Side-chain replacements in a nanobody against a bacterial DNA topoisomerase

The starting design is a 126-residue nanobody that lays all three CDR loops across the helices and adjoining loops of a segment of bacterial DNA topoisomerase (ATP-hydrolyzing).

Target: MKSFPPRSIPDVRDGLTREERVVLWMLGTLERERGGRNVPTAMLYGRVVEHIDISVPELQRILARFIGPQG

Starting nanobody: EVQLVESGGGLVQPGGSLRLSCAASGFNFAIWPMSWVRQAPGKGLEWIGRINHLGDEFYNPSLKSLVTISRDNSKNTLYLQMNSLRAEDTATYYCARNKFDYSWDDDDDRNNFDYWGQGTTVTVSS

Folding the sequences together gives this model.
């Protein structure tokens, strides 16, 4: 994927912000580039900030929202 | 609560095909990477493959030609298509949700799962 996040980032339900969509898109892009290996958060952050103005704590809050039922 | 329920297992003849399903609930399925794992009788766990939230598929190289993983996010369902089945493919097949890894550094931690289904048994026999 070479473009800004495609409109069809995996049929996500309503409630995702643009920042959350960029983070999800970059996670998948990096995983693809890495041949399916895990993506360290430092690597993710370095690539996400090329697209959006986000701090490390903001990124960590987004990732934490993805993990649990707390959303 | 997170629930994963596999189905579609059964008896199949050598050379046959089978599609397994995993119905997911209790979480936002569309944003999570999901894996298939199997365990043959008396053997350890063998990772089959994963499909991520963008639809990219990653496979165990020894199984890549035999299996296809897909997902239907509108139905919260993960699929495993298996073809040209052999007796050695007899196993219990599990779907599992991949853990997000939040390690800050470049540590190479892989294939951790936080939720598992109960499994569906596939028997390949004449």
């Amino acid at each position: 994927m070479k473009s800004f996040p495609p409109r069809s980032i995996p049929d996500v339900r309503d409630g995702l912000t643009r920042e959350e969509r960029v983070v999800l898109w970059m996670l998948g892009t990096l995983e693809r580039e890495r041949g399916g290996r895990n993506v360290p958060t430092a690597m993710l952050y370095g690539r996400v900030v090329e697209h959006i103005d986000i701090s490390v704590p903001e990124l960590q809050r987004i990732l934490a929202r993805f993990i649990g039922p707390q959303g | 609560e997170v629930q994963l329920v596999e189905s579609g297992g059964g008896l199949v003849q050598p050379g046959g095909s089978l599609r397994l399903s995993c119905a997911a609930s209790g979480f936002n399925f569309a944003i999570w990477p999901m894996s298939w794992v199997r365990q043959a009788p008396g053997k350890g766990l063998e990772w089959i493959g994963r499909i991520n939230h963008l639809g990219d598929e990653f496979y165990n190289p020894s199984l890549k030609s035999l299996v296809t993983i897909s997902r239907d996010n509108s139905k919260n369902t993960l699929y495993l298509q298996m073809n040209s089945l052999r007796a050695e493919d007899t196993a219990t097949y599990y779907c599992a949700r991949n853990k997000f890894d939040y390690s800050w550094d470049d540590d190479d931690d892989r294939n951790n799962f936080d939720y598992w289904g109960q499994g569906t048994t596939v028997t390949v026999s004449s």

Residues are numbered sequentially along each chain, not by an antibody scheme. In CDR1, Ile31 and Trp32 meet a hydrophobic patch around target Phe66. CDR2 follows the target helix bearing Glu31 and Arg32. In CDR3, Tyr102, Ser103 and Trp104 hydrogen-bond through their backbone to target Thr41 and Ala42. All structures and effects here are computed predictions of the interface, not measurements. Each variant is compared with the parent sequence, meaning the best design so far.

K99P replaces a CDR3 lysine that has no steady contact with the target. Relative to the parent sequence, it makes the nanobody an equivalent binder in the prediction. Pro99 only grazes target Ile67, and the loop seems to tolerate it in this background.

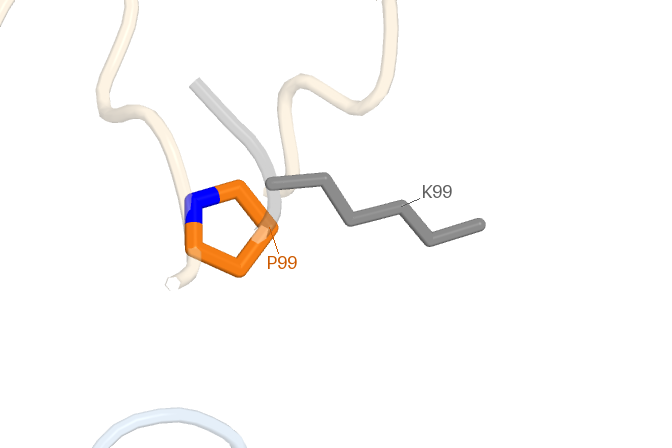
K99P, with the old side chain gray and the new one orange; target residues, blue when present, are too distant to appear. These views use one predicted model apiece and draw its polar contacts as dashes; the discussion ignores those that don't recur across predictions.

D105V replaces a CDR3 aspartate that brushes target Pro40. Per the model, it probably does not alter affinity. Valine makes the same glancing contact, suggesting that the charge matters little here.

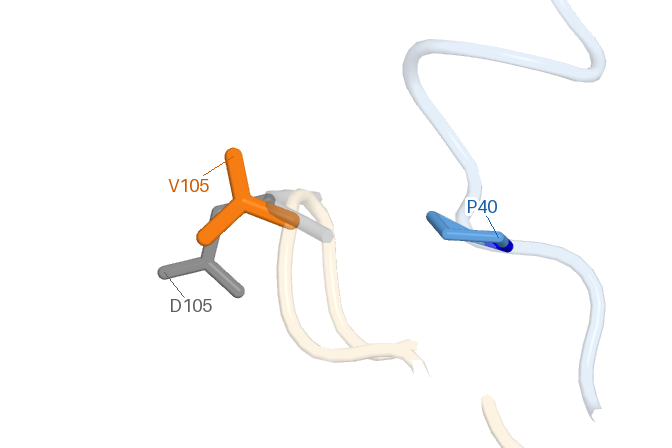
D105V beside target Pro40.

R50Y replaces a CDR2 arginine that forms a salt bridge with target Glu31 and a hydrogen bond to the backbone of target Gly36. The variant's predicted grip is looser than before. Tyr50 cannot be placed reliably, but it lacks the positive charge that presumably suits the glutamate.

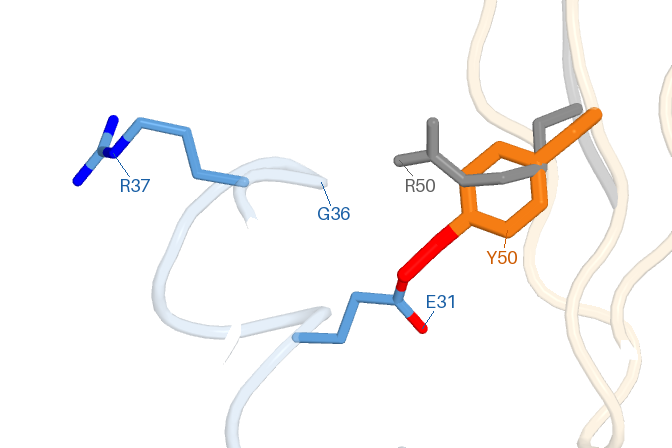
R50Y with target Glu31, Gly36 and Arg37.

W32F replaces the CDR1 tryptophan that rests against target Phe66 and Ile67 and hydrogen-bonds to the Phe66 backbone. In this nanobody, the replacement boosts predicted binding, and it is carried forward. Phe32 lies against target Phe66 and Gly71. Binder Val2 now reaches target Pro69, while binder Phe27 and Asn28 engage target Gln70, the latter backbone to backbone. The smaller ring may let the end of the target chain settle closer, outweighing the lost hydrogen bond.

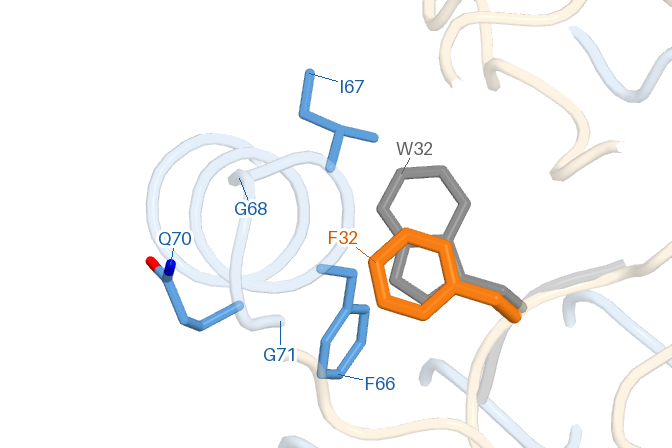
W32F among target Phe66, Ile67, Gly68, Gln70 and Gly71.

K99P is now made in the W32F parent sequence, where Lys99 again has no steady partner. This variant is predicted to lose affinity. Proline makes no lasting contact either, so the contacts do not explain the loss.

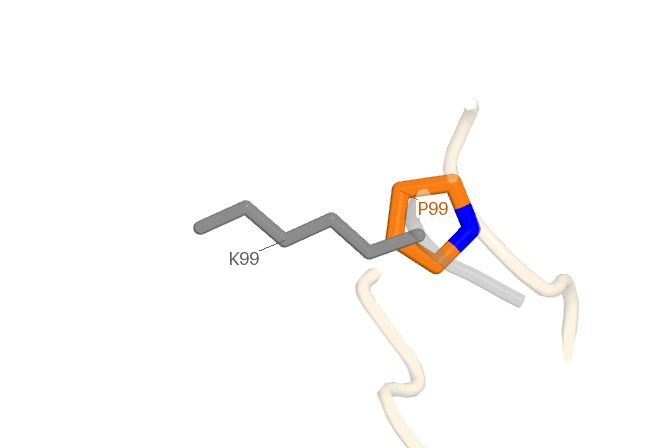
K99P in the W32F background, with no target residue near enough to draw.

R110L replaces a CDR3 arginine lying against target Arg37 and Asn38. By the prediction, it is likely a wash. Leucine only skims target Gly36 and Asn38. Reduced packing may be offset by removing a positive charge from beside a target arginine.

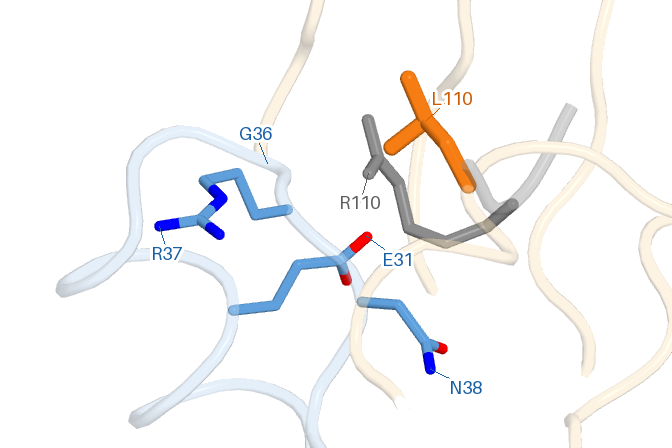
R110L near target Glu31, Gly36, Arg37 and Asn38.

D105L returns to the aspartate at the edge of target Pro40. The modelled result is a binder equivalent to the parent sequence. Leucine also just brushes the proline, and binder Asp107 loses a salt bridge to target Arg37 at no evident cost. Like valine, leucine apparently finds little surface to bury.

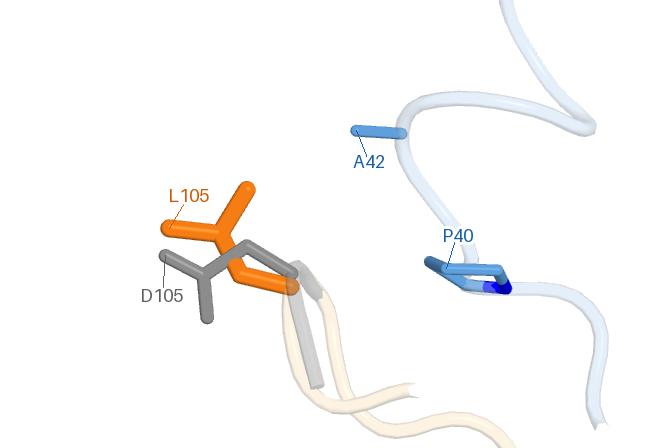
D105L with target Pro40 and Ala42.

D56Q replaces a CDR2 aspartate that sits against target Arg32 and forms a salt bridge with it. Per the model, this probably lowers affinity. Glutamine keeps the packing but not the salt bridge, and binder Ile31 loses touch with target Gly71. The neutral amide seems to offer nothing in exchange for the charge pair.

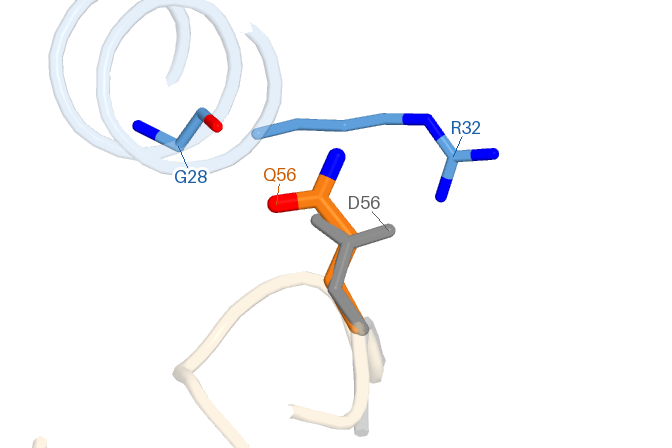
D56Q beside target Gly28 and Arg32.

L54M replaces a CDR2 leucine that covers target Gly28. The variant's computed grip is no tighter or looser than before. Methionine reaches target Trp25 as well, but the cost of ordering a more flexible side chain may cancel that gain.

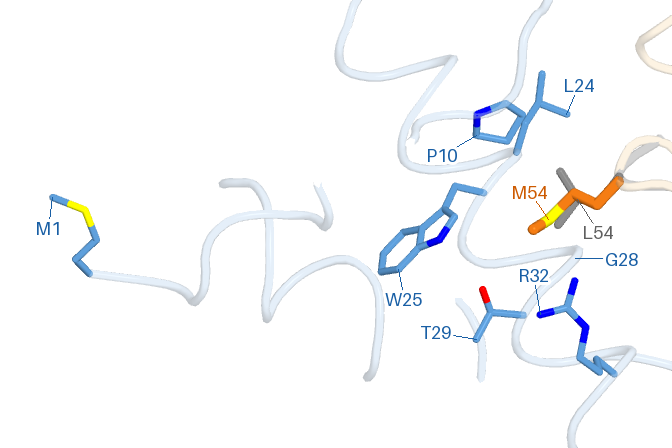
L54M with nearby target residues, including Pro10, Trp25 and Gly28.

F58T replaces the CDR2 ring that lies over target Glu31, Gly35 and Gly36. Here the replacement sharply reduces predicted binding. The model gives Thr58 no dependable position. Glycines leave the backbone exposed for a flat ring to cover, and threonine is probably too small to do that job.

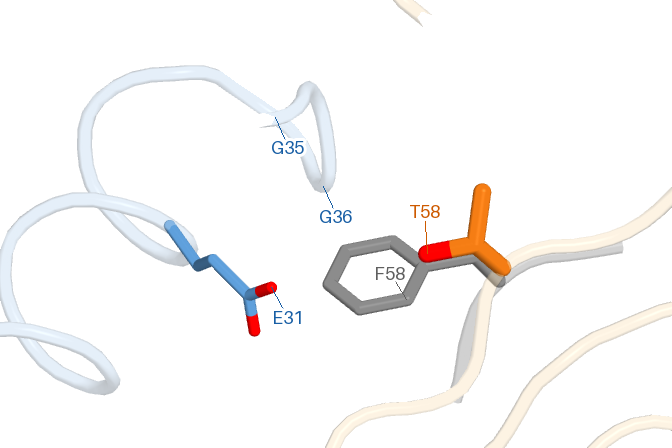
F58T with target Glu31, Gly35 and Gly36.

W104I replaces the CDR3 tryptophan that nestles among target Thr41, Ala42, Tyr45 and Val56, pairing backbones with the first two. The variant is expected to lose affinity. Isoleucine holds no steady contact. The backbone bond from binder Ser103 to target Thr41 also disappears, as does the salt bridge from binder Asp107 to target Arg37. The broad indole probably anchors this whole stretch of loop.

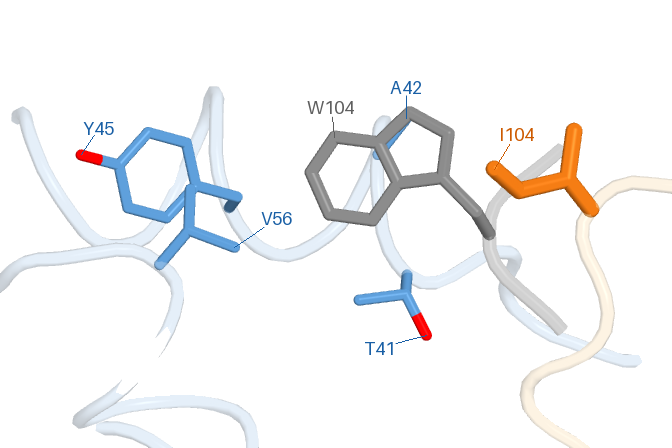
W104I among target Thr41, Ala42, Tyr45 and Val56.

D56Y again replaces the aspartate paired with target Arg32. The prediction makes it a likely improvement, and the parent sequence becomes W32F/D56Y. Tyrosine lies against target Arg7 and Arg32 and hydrogen-bonds to Arg7. Binder Asn52 gains a hydrogen bond to the target Gly28 backbone, and binder Leu54 reaches target Trp25. Aromatic rings stack well with arginine, which may repay the lost salt bridge in a way glutamine cannot.

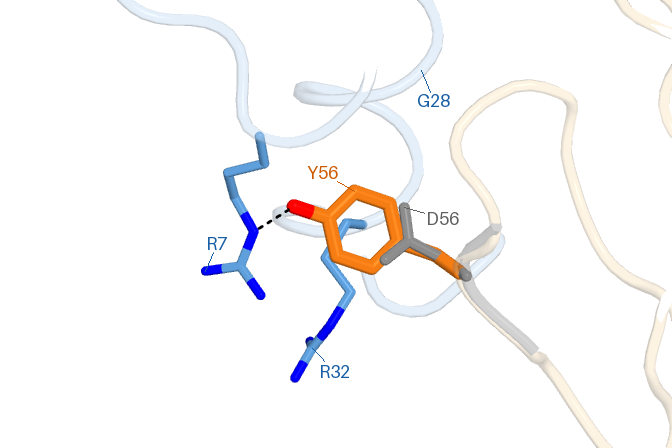
D56Y with target Arg7, Gly28 and Arg32.

N52P replaces the CDR2 asparagine that hydrogen-bonds to target Glu31 and the backbone of target Gly28. Relative to the parent sequence, it makes a far poorer predicted binder. Where Pro52 sits is uncertain. Proline can donate neither hydrogen bond and may also distort the loop.

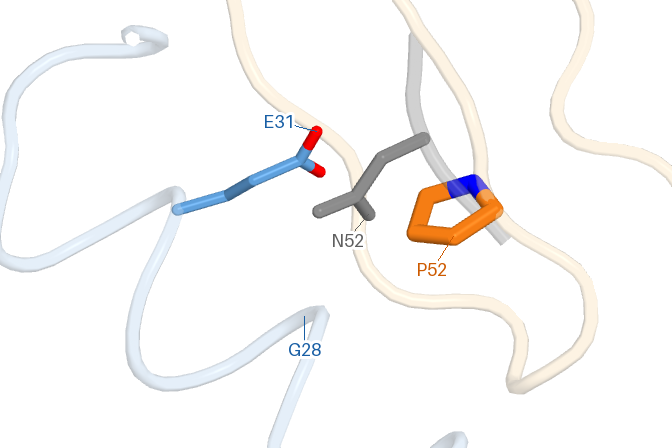
N52P beside target Gly28 and Glu31.

K99P is next made in W32F/D56Y, whose Lys99 still lacks a steady target contact. According to the model, it probably lowers affinity. Proline finds no partner, binder Phe100 gains contact with target Leu24, and binder Tyr56 loses its hydrogen bond to target Arg7. The effect seems indirect, perhaps acting through loop shape.

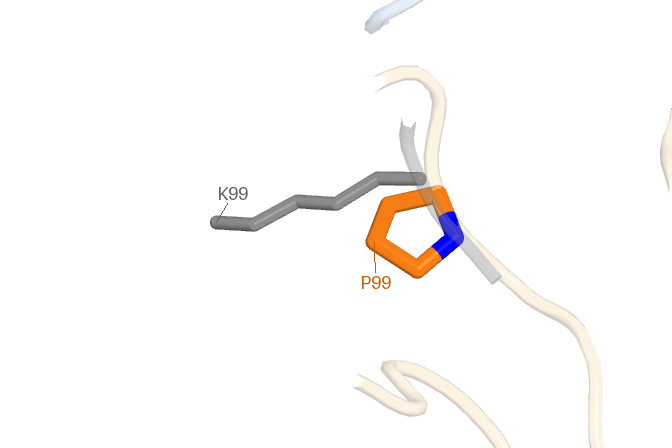
K99P in the W32F/D56Y background, with no target residue near enough to draw.

D109Y replaces a CDR3 aspartate resting against target Arg37. The variant's modelled grip is about the same as before. Tyrosine lightly touches target Gly36, Arg37 and Asn38. Binder Arg97 gains a hydrogen bond to the target Gly68 backbone and binder Asp101 settles against target Asn38, while binder Tyr56 loses its bond to target Arg7. These shifts may roughly cancel.

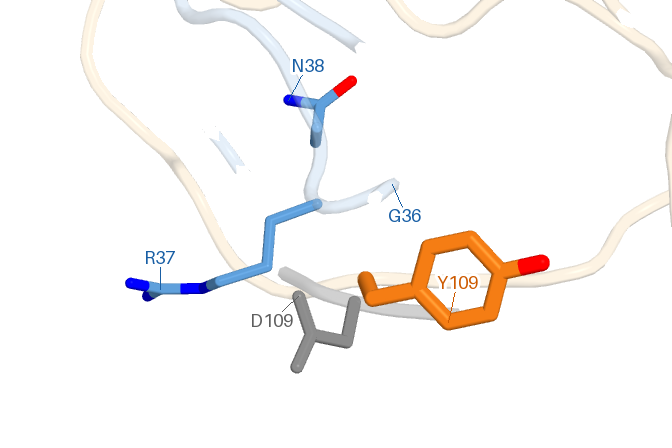
D109Y near target Gly36, Arg37 and Asn38.

R110Q replaces an arginine that, in this parent sequence, only grazes target Asn38. The replacement boosts computed binding and is carried forward. Glutamine touches Asn38 just as lightly. Binder Arg97 bonds to the target Gly68 backbone, while binder Tyr56 loses its bond to target Arg7 and binder Phe100 leaves target Leu27. The contacts do not settle the cause, since D109Y gains the same Arg97 bond without benefit. An uncharged but polar residue may suit this rim better than arginine or leucine, although leucine is tested in a different background.

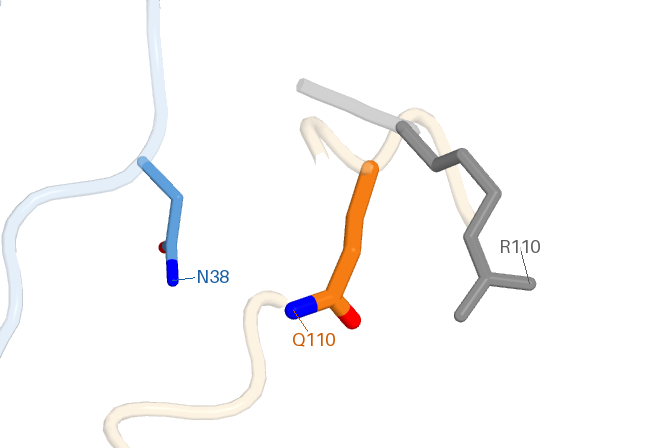
R110Q beside target Asn38.

K99P is made in W32F/D56Y/R110Q, where Lys99 remains without a steady partner. The variant loses a great deal of predicted affinity. Proline has no stable contact itself, but binder Phe100 moves against target Leu24, Leu27 and Phe66. Binder Phe32 loses Phe66, and binder Arg97 loses its bond to target Gly68. Proline may reshape CDR3 so that it disturbs the CDR1 arrangement, which would fit its being tolerated only before W32F.

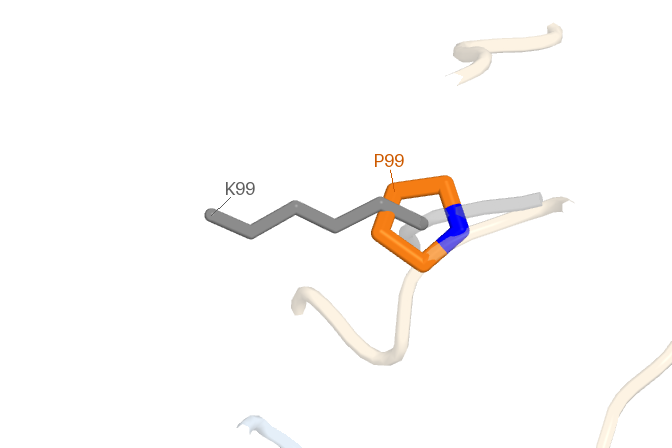
K99P in the W32F/D56Y/R110Q background, with no target residue near enough to draw.

N52E replaces the asparagine bonded to target Gly28 and Glu31. In the prediction, it is likely a major setback. Glu52 has no well-defined placement. A longer, negative side chain would probably repel target Glu31, and like proline it cannot supply asparagine's hydrogen-bond donors.

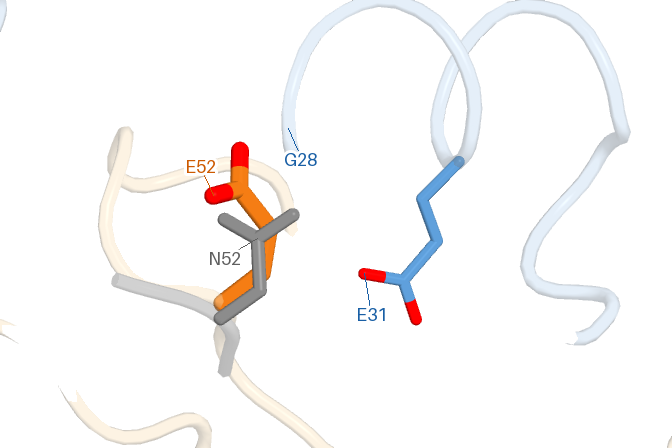
N52E with target Gly28 and Glu31.

The best design of the series is W32F/D56Y/R110Q, which has a confidently modelled interface and is predicted to bind far better than the start.

Its sequence: EVQLVESGGGLVQPGGSLRLSCAASGFNFAIFPMSWVRQAPGKGLEWIGRINHLGYEFYNPSLKSLVTISRDNSKNTLYLQMNSLRAEDTATYYCARNKFDYSWDDDDDQNNFDYWGQGTTVTVSS

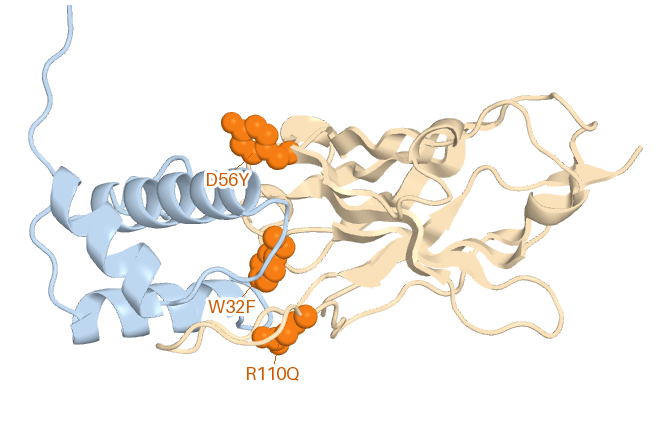
The final complex, with the target pale blue, the nanobody pale orange and the W32F/D56Y/R110Q side chains as orange spheres.

Against this target, the predictions favor a polar center in CDR2 surrounded by rings. Binder position 50 wants a positive charge and position 52 a compact hydrogen-bond donor, both facing target Glu31. Binder His53 and Leu54 line the same helix, Tyr56 covers target Arg32, and Phe58 covers the glycines just beyond. In CDR1, phenylalanine is favored over tryptophan at position 32, beside target Phe66 and the end of the chain. In CDR3, the predictions favor a large aromatic at position 104, backbone pairing with target Thr41 and Ala42, and neutral, polar glutamine at position 110.

The replacements tried at binder positions 54, 105 and 109 bring no predicted gain. The predictions argue against trading the rings at 58 and 104 for smaller branched side chains, removing the charge at 50, placing proline or an acid at 52, using glutamine at 56, and putting proline at 99 once Phe32 is present.